The target is Signal transducer and activator of transcription 3-like, from Euteleostomi.

Target sequence: MGLRENMAGKGFSFWVWLDNIIDLVKKYILALWNEGYIMGFISKERERAILSTKPPGTFLLRFSESSKEGGVTFTWVEKDISGKTQIQSVEPYTKQQLNNMSFAEIIMGYKIMDATNILVSPLVYLYPDIPKEEAFGKYCRPESQEHPEADPEDLELQVRSF

Starting binder: MFNLSENIEYIRELLKEEEKEGLVEAAERIEELLEELEKRVKNESKKSFIQELRSFVKEEKELIKELPPEIIVEDFLILLEFLEVFFGNV

Modelled complex:
């Protein structure tokens, strides 16, 4: 009775939540789950403990337990103005939102306003230390992966383009 | 050799009759399946999911005598689909 009707004190069934998480994963994030990029059940205390030892821009992915519909979210490390470490999270992304934009594209394009009103990209390394471009670039459309290149293959392609 | 799909199909067959004796056997087979998956899975986050599922199955098993069989069947079918989707590559 307890967990069937009151998951995490929220008044909904674990089984209902699990069914919605299955649907979310199957339709929107199966590749990321198979890579092992998404933390399973993790307490906020453990999340904070493992991230507090990491450099700014380190983030992790996890399932949300905040509503019966489920969701996926990320939590990251940043430094405040005084140099003190802070742990930040976003509102969970739902199936409805993931239908509009893939989670990999959301992560790769996520920006915040810093204290000087400049847009910055706070996500840099997927926990424990994988550059986000390495983890997610292969799941994004080519134009969203544009960045400066010193790769000899890119130079060779420029020579051939005519 | 361990075969997740074969274990899942066997348990689905046990669930078709919607009878309490079959549900008890299904629960025990699910507990064994989860124990075997826990041994084989290396990723700590995936292992943590299995540990939580084992706890939920243990609680659900105790409810077989109190709930209509179709409710237990529905919950176990959700769990089996979860294993196929989340652990089909183990």
């Amino acid at each position: 009775m307890g967990l069937r009707e009151n998951m995490a004190g929220k008044g909904f069934s674990f089984w209902v939540w699990l069914d919605n998480i299955i649907d979310l994963v199957k339709k929107y994030i199966l590749a990321l789950w198979n890579e092992g990029y998404i933390m399973g059940f993790i307490s906020k205390e453990r999340e904070r403990a493992i991230l507090s030892t990491k450099p700014p821009g380190t983030f992790l992915l996890r399932f949300s337990e905040s509503s019966k519909e489920g969701g996926v979210t990320f939590t990251w490390v940043e430094k405040d103005i005084s140099g003190k470490t802070q742990i930040q999270s976003v509102e969970p992304y739902t199936k409805q939102q993931l239908n509009n934009m893939s989670f990999a594209e959301i992560i790769m394009g996520y920006k915040i306003m810093d204290a000087t009103n400049i847009l910055v990209s706070p996500l840099v390394y997927l926990y424990p230390d994988i550059p986000k471009e390495e983890a997610f670039g292969k799941y994004c459309r080519p134009e969203s992966q544009e960045h400066p290149e010193a790769d000899p293959e890119d130079l060779e392609l420029q020579v051939r383009s005519f | 050799m361990f075969n997740l799909s074969e274990n899942i199909e066997y348990i689905r067959e046990l669930l078709k009759e919607e009878e309490k004796e079959g549900l008890v056997e299904a629960a025990e087979r699910i507990e064994e399946l989860l124990e075997e998956l826990e041994k084989r899975v290396k990723n700590e986050s995936k292992k943590s999911f299995i540990q939580e599922l084992r706890s939920f199955v243990k609680e659900e098993k105790e409810l077989i005598k109190e709930l209509p069989p179709e409710i237990i069947v529905e919950d176990f079918l959700i769990l089996l689909e979860f294993l196929e989707v989340f652990f089909g590559n183990v």

None of these binders has been made or tested, and every structure and binding effect described here is a computed prediction.

Q: What happens when the binder's Glu59, in helix 3, is changed to Val?

A: Predicted binding stays about the same. Glu59 rests against the target's Leu3, whereas Val meets its Glu5, and the binder's Glu60 loses a salt bridge to the target's Arg4. These shifts seem to balance out. The starting design remains the parent, the best design so far, on which each trial is built.

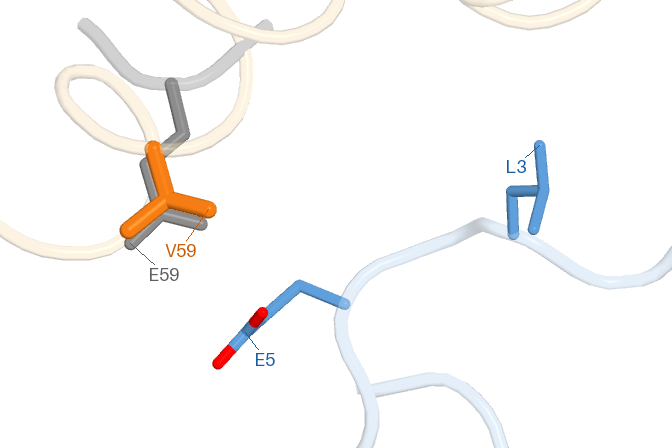
Glu59 to Val near the target's Leu3 and Glu5, with the old side chain gray, the new one orange and target residues blue. Each close-up shows one of several predicted models, with close polar atoms joined by dashes; some don't hold up in repeat predictions, and the text doesn't count them.

Q: What about Phe49 to Tyr and Phe56 to Glu, both in helix 3?

A: This design is expected to be a stronger binder. Tyr49 keeps Phe's contacts with the target's Trp33, Gly40, Phe41 and Phe63 and adds a hydrogen bond to the Met39 backbone. Glu56 gives up the target's Leu3 but still lies against Phe14 and Trp15, and it engages Arg4 through a salt bridge and hydrogen bonds. Either mutation could be responsible, and both pass into the new parent.

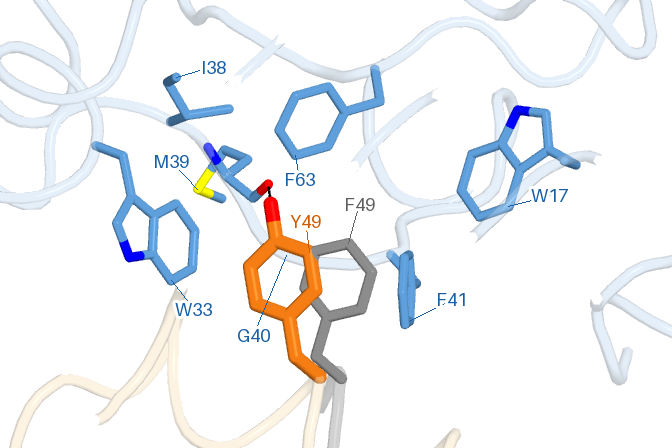
Phe49 to Tyr among the target's Trp33, Met39, Phe41 and Phe63.

Q: How does the binder fare with Tyr49 to Phe and, in helix 4, Ile78 to Asn?

A: A much weaker binder is expected, so the parent stays. Phe49 retains only the target's Phe41. Ile78 covers the target's Trp15, Leu18 and Asp19, while Asn reaches just Asp19. A polar amide is probably a poor cover for that largely hydrophobic patch, though the two losses cannot be separated.

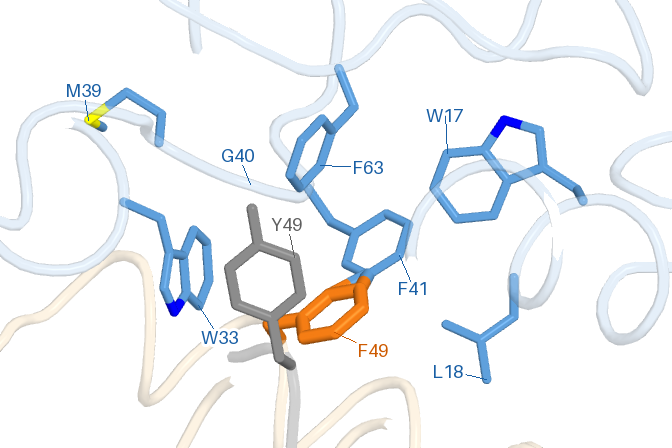
Tyr49 to Phe beside the target's Trp33, Met39 and Phe41.

Q: What follows from Asn43 to Tyr, Glu56 to Arg and Ile78 to Tyr?

A: The result is expected to be a far weaker binder and is set aside. Arg56 trades the salt bridge with the target's Arg4 for contacts with Gly2 and Leu3, and its positive charge plausibly suits this spot poorly. Tyr78 keeps the target's Trp15 but loses Leu18 and Asp19. In a binder loop, Tyr43 settles against the target's Glu35 and Gly36, where Asn only grazes Gly36.

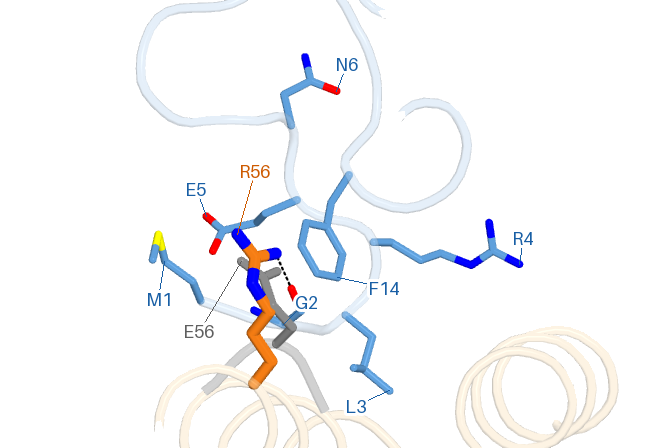
Glu56 to Arg near the target's Gly2, Leu3, Arg4 and Phe14.

Q: What do Leu53 to Asn in helix 3 and Val85 to Ile in helix 4 do?

A: They leave predicted binding roughly unchanged, and neither is kept. Asn53 touches the target's Phe14 as Leu does, and Ile85 lies along the target's Lys26 as Val does. Position 53 apparently need not be hydrophobic.

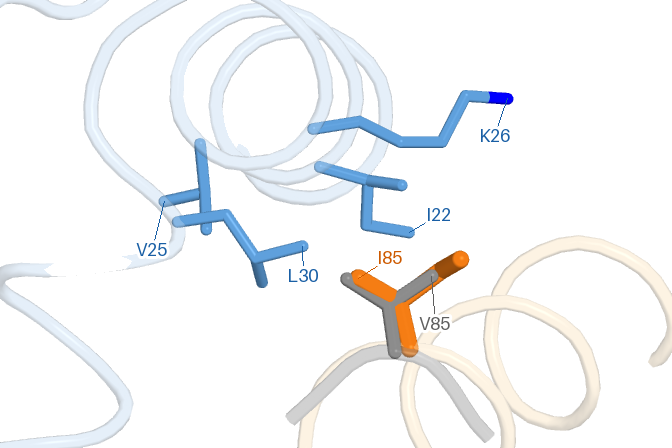
Val85 to Ile beside the target's Ile22, Val25 and Lys26.

Q: And Leu53 to His together with Glu81 to Val?

A: This pair is expected to make a much weaker binder and is dropped. The variant cannot be placed reliably on the target, so its contacts are unknown. In the parent, Leu53 meets the target's Phe14, while Glu81 in helix 4 touches Ile22, sits near the like-charged Asp19 and forms a salt bridge with Lys26. Val cannot make that bridge, which may contribute.

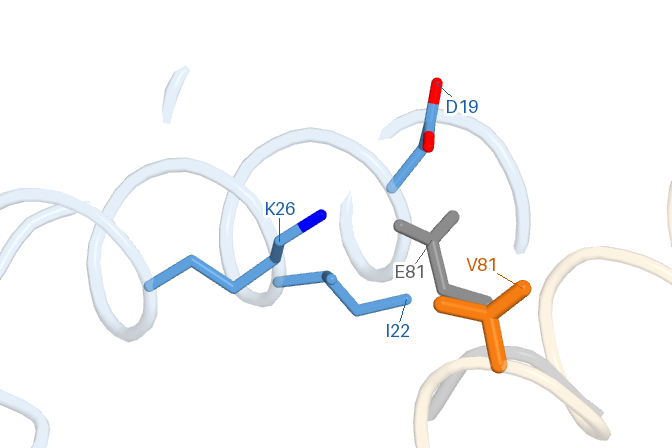
Glu81 to Val, with the variant laid onto the parent's pose, near the target's Asp19, Ile22 and Lys26.

Q: What is the effect of Asp75 to Asn, in helix 4?

A: A stronger binder is expected, and Asn75 joins the parent. Both side chains rest against the target's Trp15, so the contacts do not explain the gain. A neutral amide may be easier than a charged group to shield from water beside an indole ring.

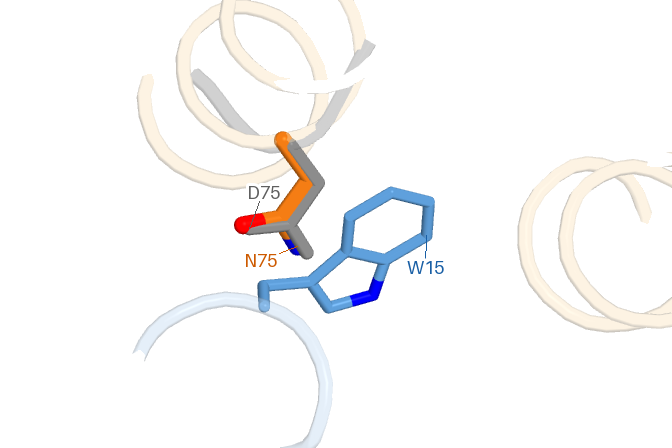
Asp75 to Asn next to the target's Trp15.

Q: What comes of Glu56 to Leu, Glu60 to Asp and Val85 to Met?

A: The design is expected to be a weaker binder, and the parent stands. Leu56 touches the target's Arg4, Phe14 and Trp15 but loses Glu's polar bonds to Arg4. In the same helix, Asp60 preserves Glu's bonds to the target's Arg4 and Trp15. Met85 extends to the target's Val25 and Trp33, while the binder's Ser45, Lys46 and Ser48 lose contacts. Extra hydrophobic contact seems not to cover these losses.

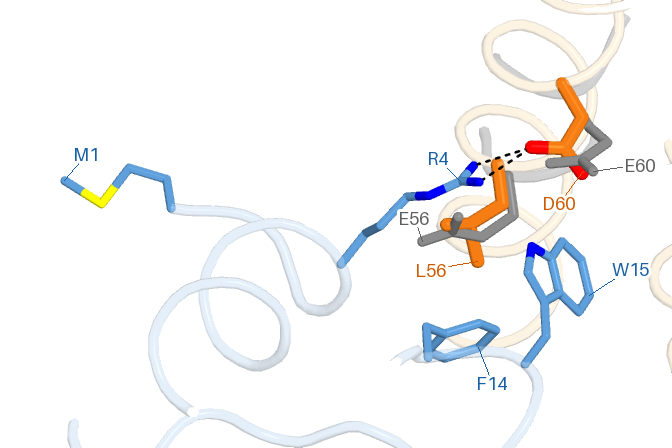
Glu56 to Leu and Glu60 to Asp around the target's Arg4, Phe14 and Trp15.

Q: What about Glu25 to Ile, in helix 2?

A: No real change in binding is predicted, and Glu25 stays. Neither side chain makes lasting contact with the target, which probably explains why swapping a charge for a hydrophobic group matters so little.

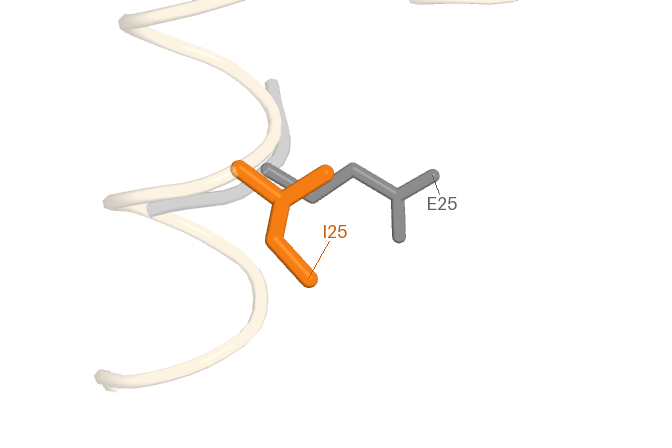
Glu25 to Ile, with no target residue close enough to draw.

Q: How do Tyr49 to Phe, Leu53 to Glu and Ile78 to Leu work together?

A: Predicted binding is about level with the parent, which is retained. Phe49 loses Tyr's hydrogen bond and lies against the target's Leu3 and Phe41. Glu53 leaves the target's Phe14 for a salt bridge with Arg4, and Leu78 adds Ile22 to the patch Ile covers. Phe49 is tolerated here, hinting that Asn78 was the larger problem in their earlier pairing.

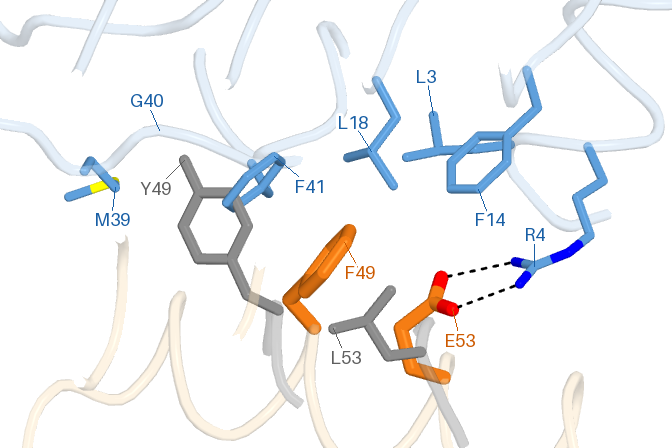
Tyr49 to Phe and Leu53 to Glu near the target's Leu3, Arg4, Phe14 and Phe41.

Q: What happens with Glu60 to Met and, in helix 4, Phe86 to Tyr?

A: The variant is expected to be a far weaker binder and is discarded. Met60 still touches the target's Trp15 but loses the hydrogen bond to it and the salt bridge to Arg4. Phe86 nestles among the target's Ile21, Ile22, Val25, Trp33 and Phe63, whereas Tyr keeps only Trp33. That hydrophobic pocket may have no place for a hydroxyl, though either mutation could drive the drop.

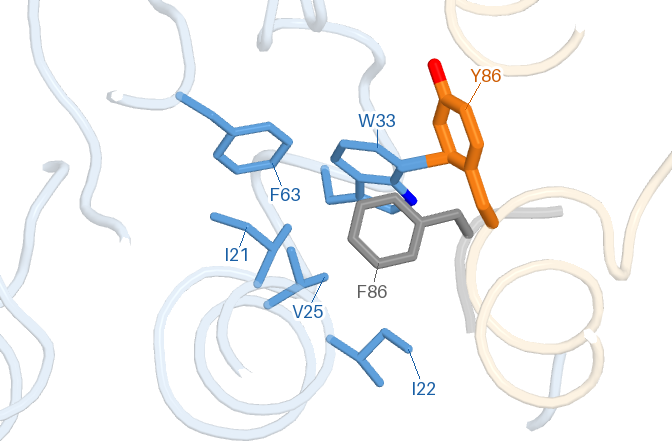
Phe86 to Tyr beside the target's Ile21, Ile22, Val25, Trp33 and Phe63.

Q: What do Ser48 to Pro, Asn75 to Asp and Phe86 to Asp bring?

A: Together they are expected to give a much weaker binder, so none is kept. Asp86 hydrogen-bonds to the target's Trp33 but leaves the rest of the pocket unfilled. Pro48 loses Ser's hydrogen bond to the target's Phe41 backbone and could distort helix 3. Asp75 forms a salt bridge with the target's Arg4, but it also undoes an earlier gain.

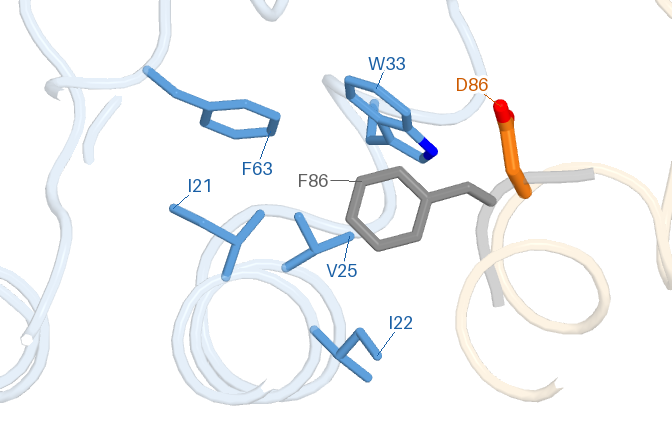
Phe86 to Asp near the target's Ile22, Val25, Trp33 and Phe63.

Q: How about Leu53 to Met, Glu60 to Ala and Phe87 to Leu?

A: The expectation is a far weaker binder, leaving the parent in place. Met53 keeps Leu's contact with the target's Phe14, and loop residue 87 loses only a fleeting touch with the target's Trp33. Ala60 is the likeliest cause, since it forfeits Glu's bonds to the target's Arg4 and Trp15 and scarcely reaches the indole.

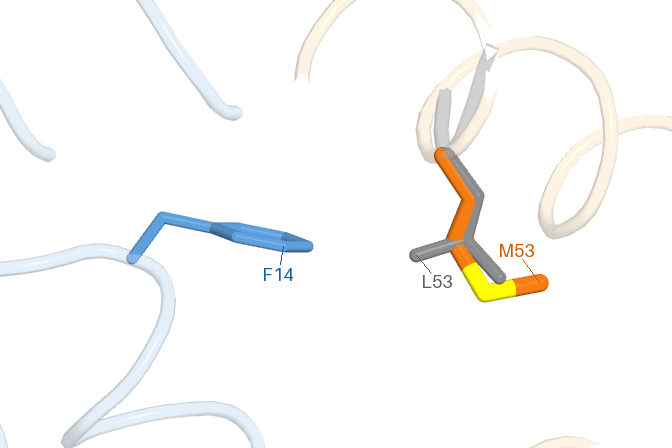
Leu53 to Met at the target's Phe14, with the old binder laid onto the new pose.

Q: What results from Ser45 to Asp, Tyr49 to Phe and Gly88 to Pro?

A: This combination is expected to be a stronger binder and becomes the parent. In helix 3, Asp45 leaves the target's Met39 and Gly40 for Ile42 and Arg46, forming a salt bridge with the latter. Phe49 keeps the target's Phe41 and shifts toward Leu3, Phe14, Trp17 and Leu18, a hydrophobic cluster suited to a plain ring. The binder's Phe82 and Phe86 also reach the target's Phe41. Loop residue Pro88 just brushes the target's Asn34, where Gly has no lasting contact. No single mutation can claim the gain.

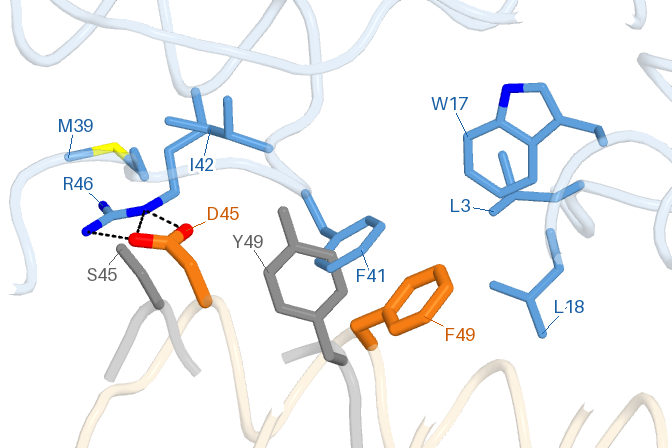
Tyr49 to Phe and Ser45 to Asp near the target's Trp17, Leu18, Phe41, Ile42 and Arg46.

Q: What is the outcome of Glu56 to Gln, Phe82 to Leu and Phe86 to Val?

A: A much weaker binder is expected, and the parent is kept. The binder shifts on the target. Gln56 still hydrogen-bonds to the target's Arg4 but cannot form the salt bridge. In helix 4, Leu82 holds the target's Leu18 and Ile22 but loses Phe41, and Val86 meets only Trp33. The smaller side chains probably underfill the hydrophobic surface.

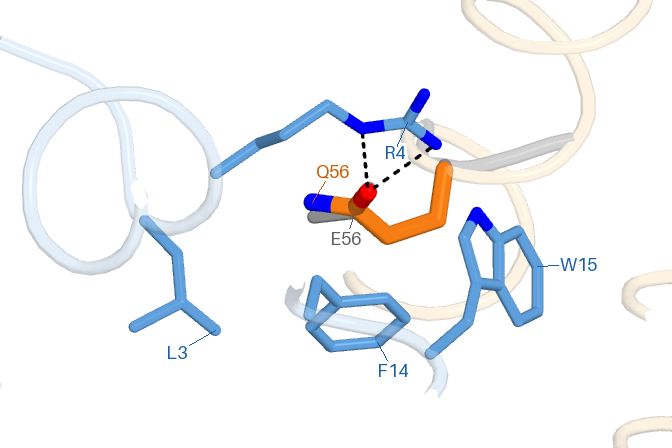
Glu56 to Gln near the target's Arg4, Phe14 and Trp15, with the old binder laid onto the new pose.

Q: What changes with Asp45 to Val and Val85 to Leu?

A: This version is expected to be a weaker binder and is not carried forward. Val45 touches the target's Met39 and Ile42 but gives up the salt bridge to Arg46. Leu85 moves from the target's Lys26 to Ile22, Val25 and Trp33, while the binder's Phe86 loses the target's Ile21 and Ile22. Leu may be competing with its neighbor for the pocket.

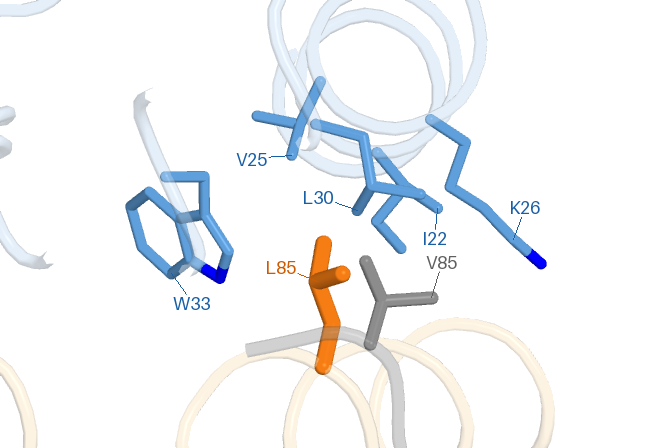
Val85 to Leu among the target's Ile22, Val25, Lys26 and Trp33.

Q: And Phe49 to Asn with Pro88 to Leu?

A: The pair is expected to yield a weaker binder, so both are dropped. Asn49 hydrogen-bonds to the target's Phe41 backbone but abandons Leu3, Phe14, Trp17 and Leu18. Leu88 loses only Pro's light touch with the target's Asn34, so the missing ring is the likelier cause.

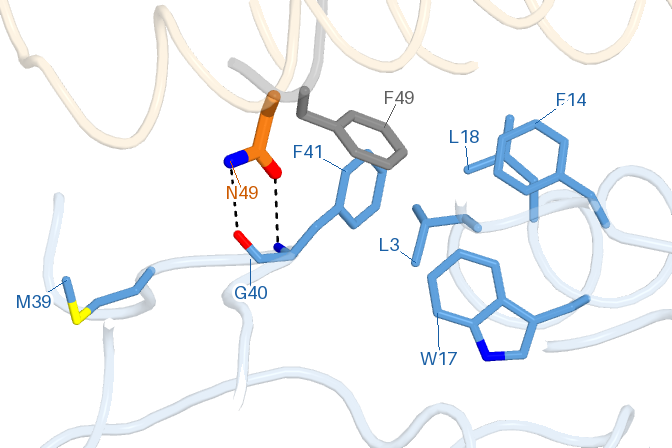
Phe49 to Asn near the target's Phe14, Trp17, Leu18 and Phe41.

Q: What does Phe82 to Gln do?

A: It is expected to make a far weaker binder and is not kept. Gln82 still touches the target's Leu18 and Ile22 but loses Phe41, and the binder's Asp45 and Phe49 shed contacts too. With only one mutation involved, the ring appears important both for covering hydrophobic surface and for seating the rest of the binder.

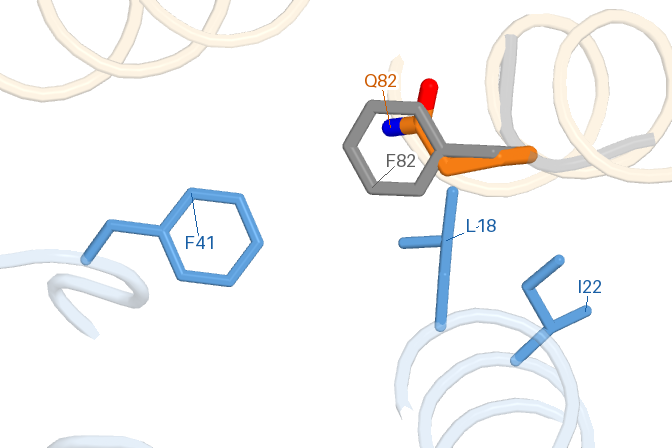
Phe82 to Gln beside the target's Leu18, Ile22 and Phe41.

The best design overall carries Ser45 to Asp, Phe56 to Glu, Asp75 to Asn and Gly88 to Pro, with position 49 back at its original Phe. Its interface is modelled with confidence, and it is expected to be a much stronger binder than the start.

Final binder: MFNLSENIEYIRELLKEEEKEGLVEAAERIEELLEELEKRVKNEDKKSFIQELRSEVKEEKELIKELPPEIIVENFLILLEFLEVFFPNV

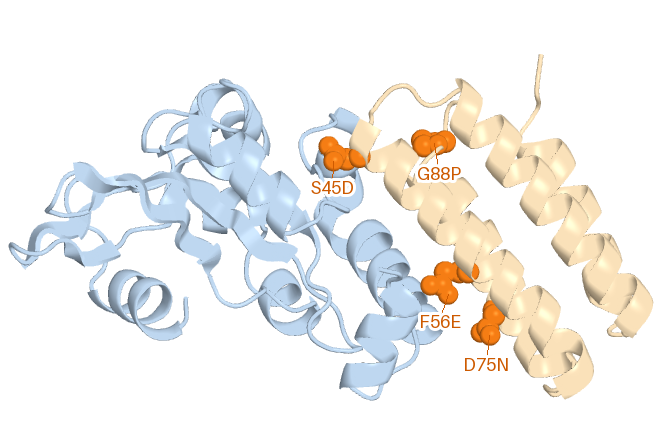
The final complex, with the target pale blue, the binder pale orange and side chains that differ from the start as orange spheres.

For this target, the predictions favor a hydrophobic center flanked by acidic side chains, presented by binder helices 3 and 4. The center calls for Phe82 over the target's Leu18, Ile22 and Phe41, and Phe86 in the pocket around Val25 and Trp33. Binder position 49 suits an aromatic ring, and position 78 suits Ile or Leu.

Around that center, the favored binder offers Glu56 and Glu60 to the target's Arg4, Asp45 to its Arg46 and Glu81 to its Lys26. Beside the target's Trp15, neutral Asn is preferred to Asp at binder position 75.

The predictions argue against removing those acids, putting polar or smaller side chains in the center, or placing Leu or Met at position 85, where Val or Ile suffices. Only the preferences at 75 and 82 rest on single mutations, while the others are inferred from combinations.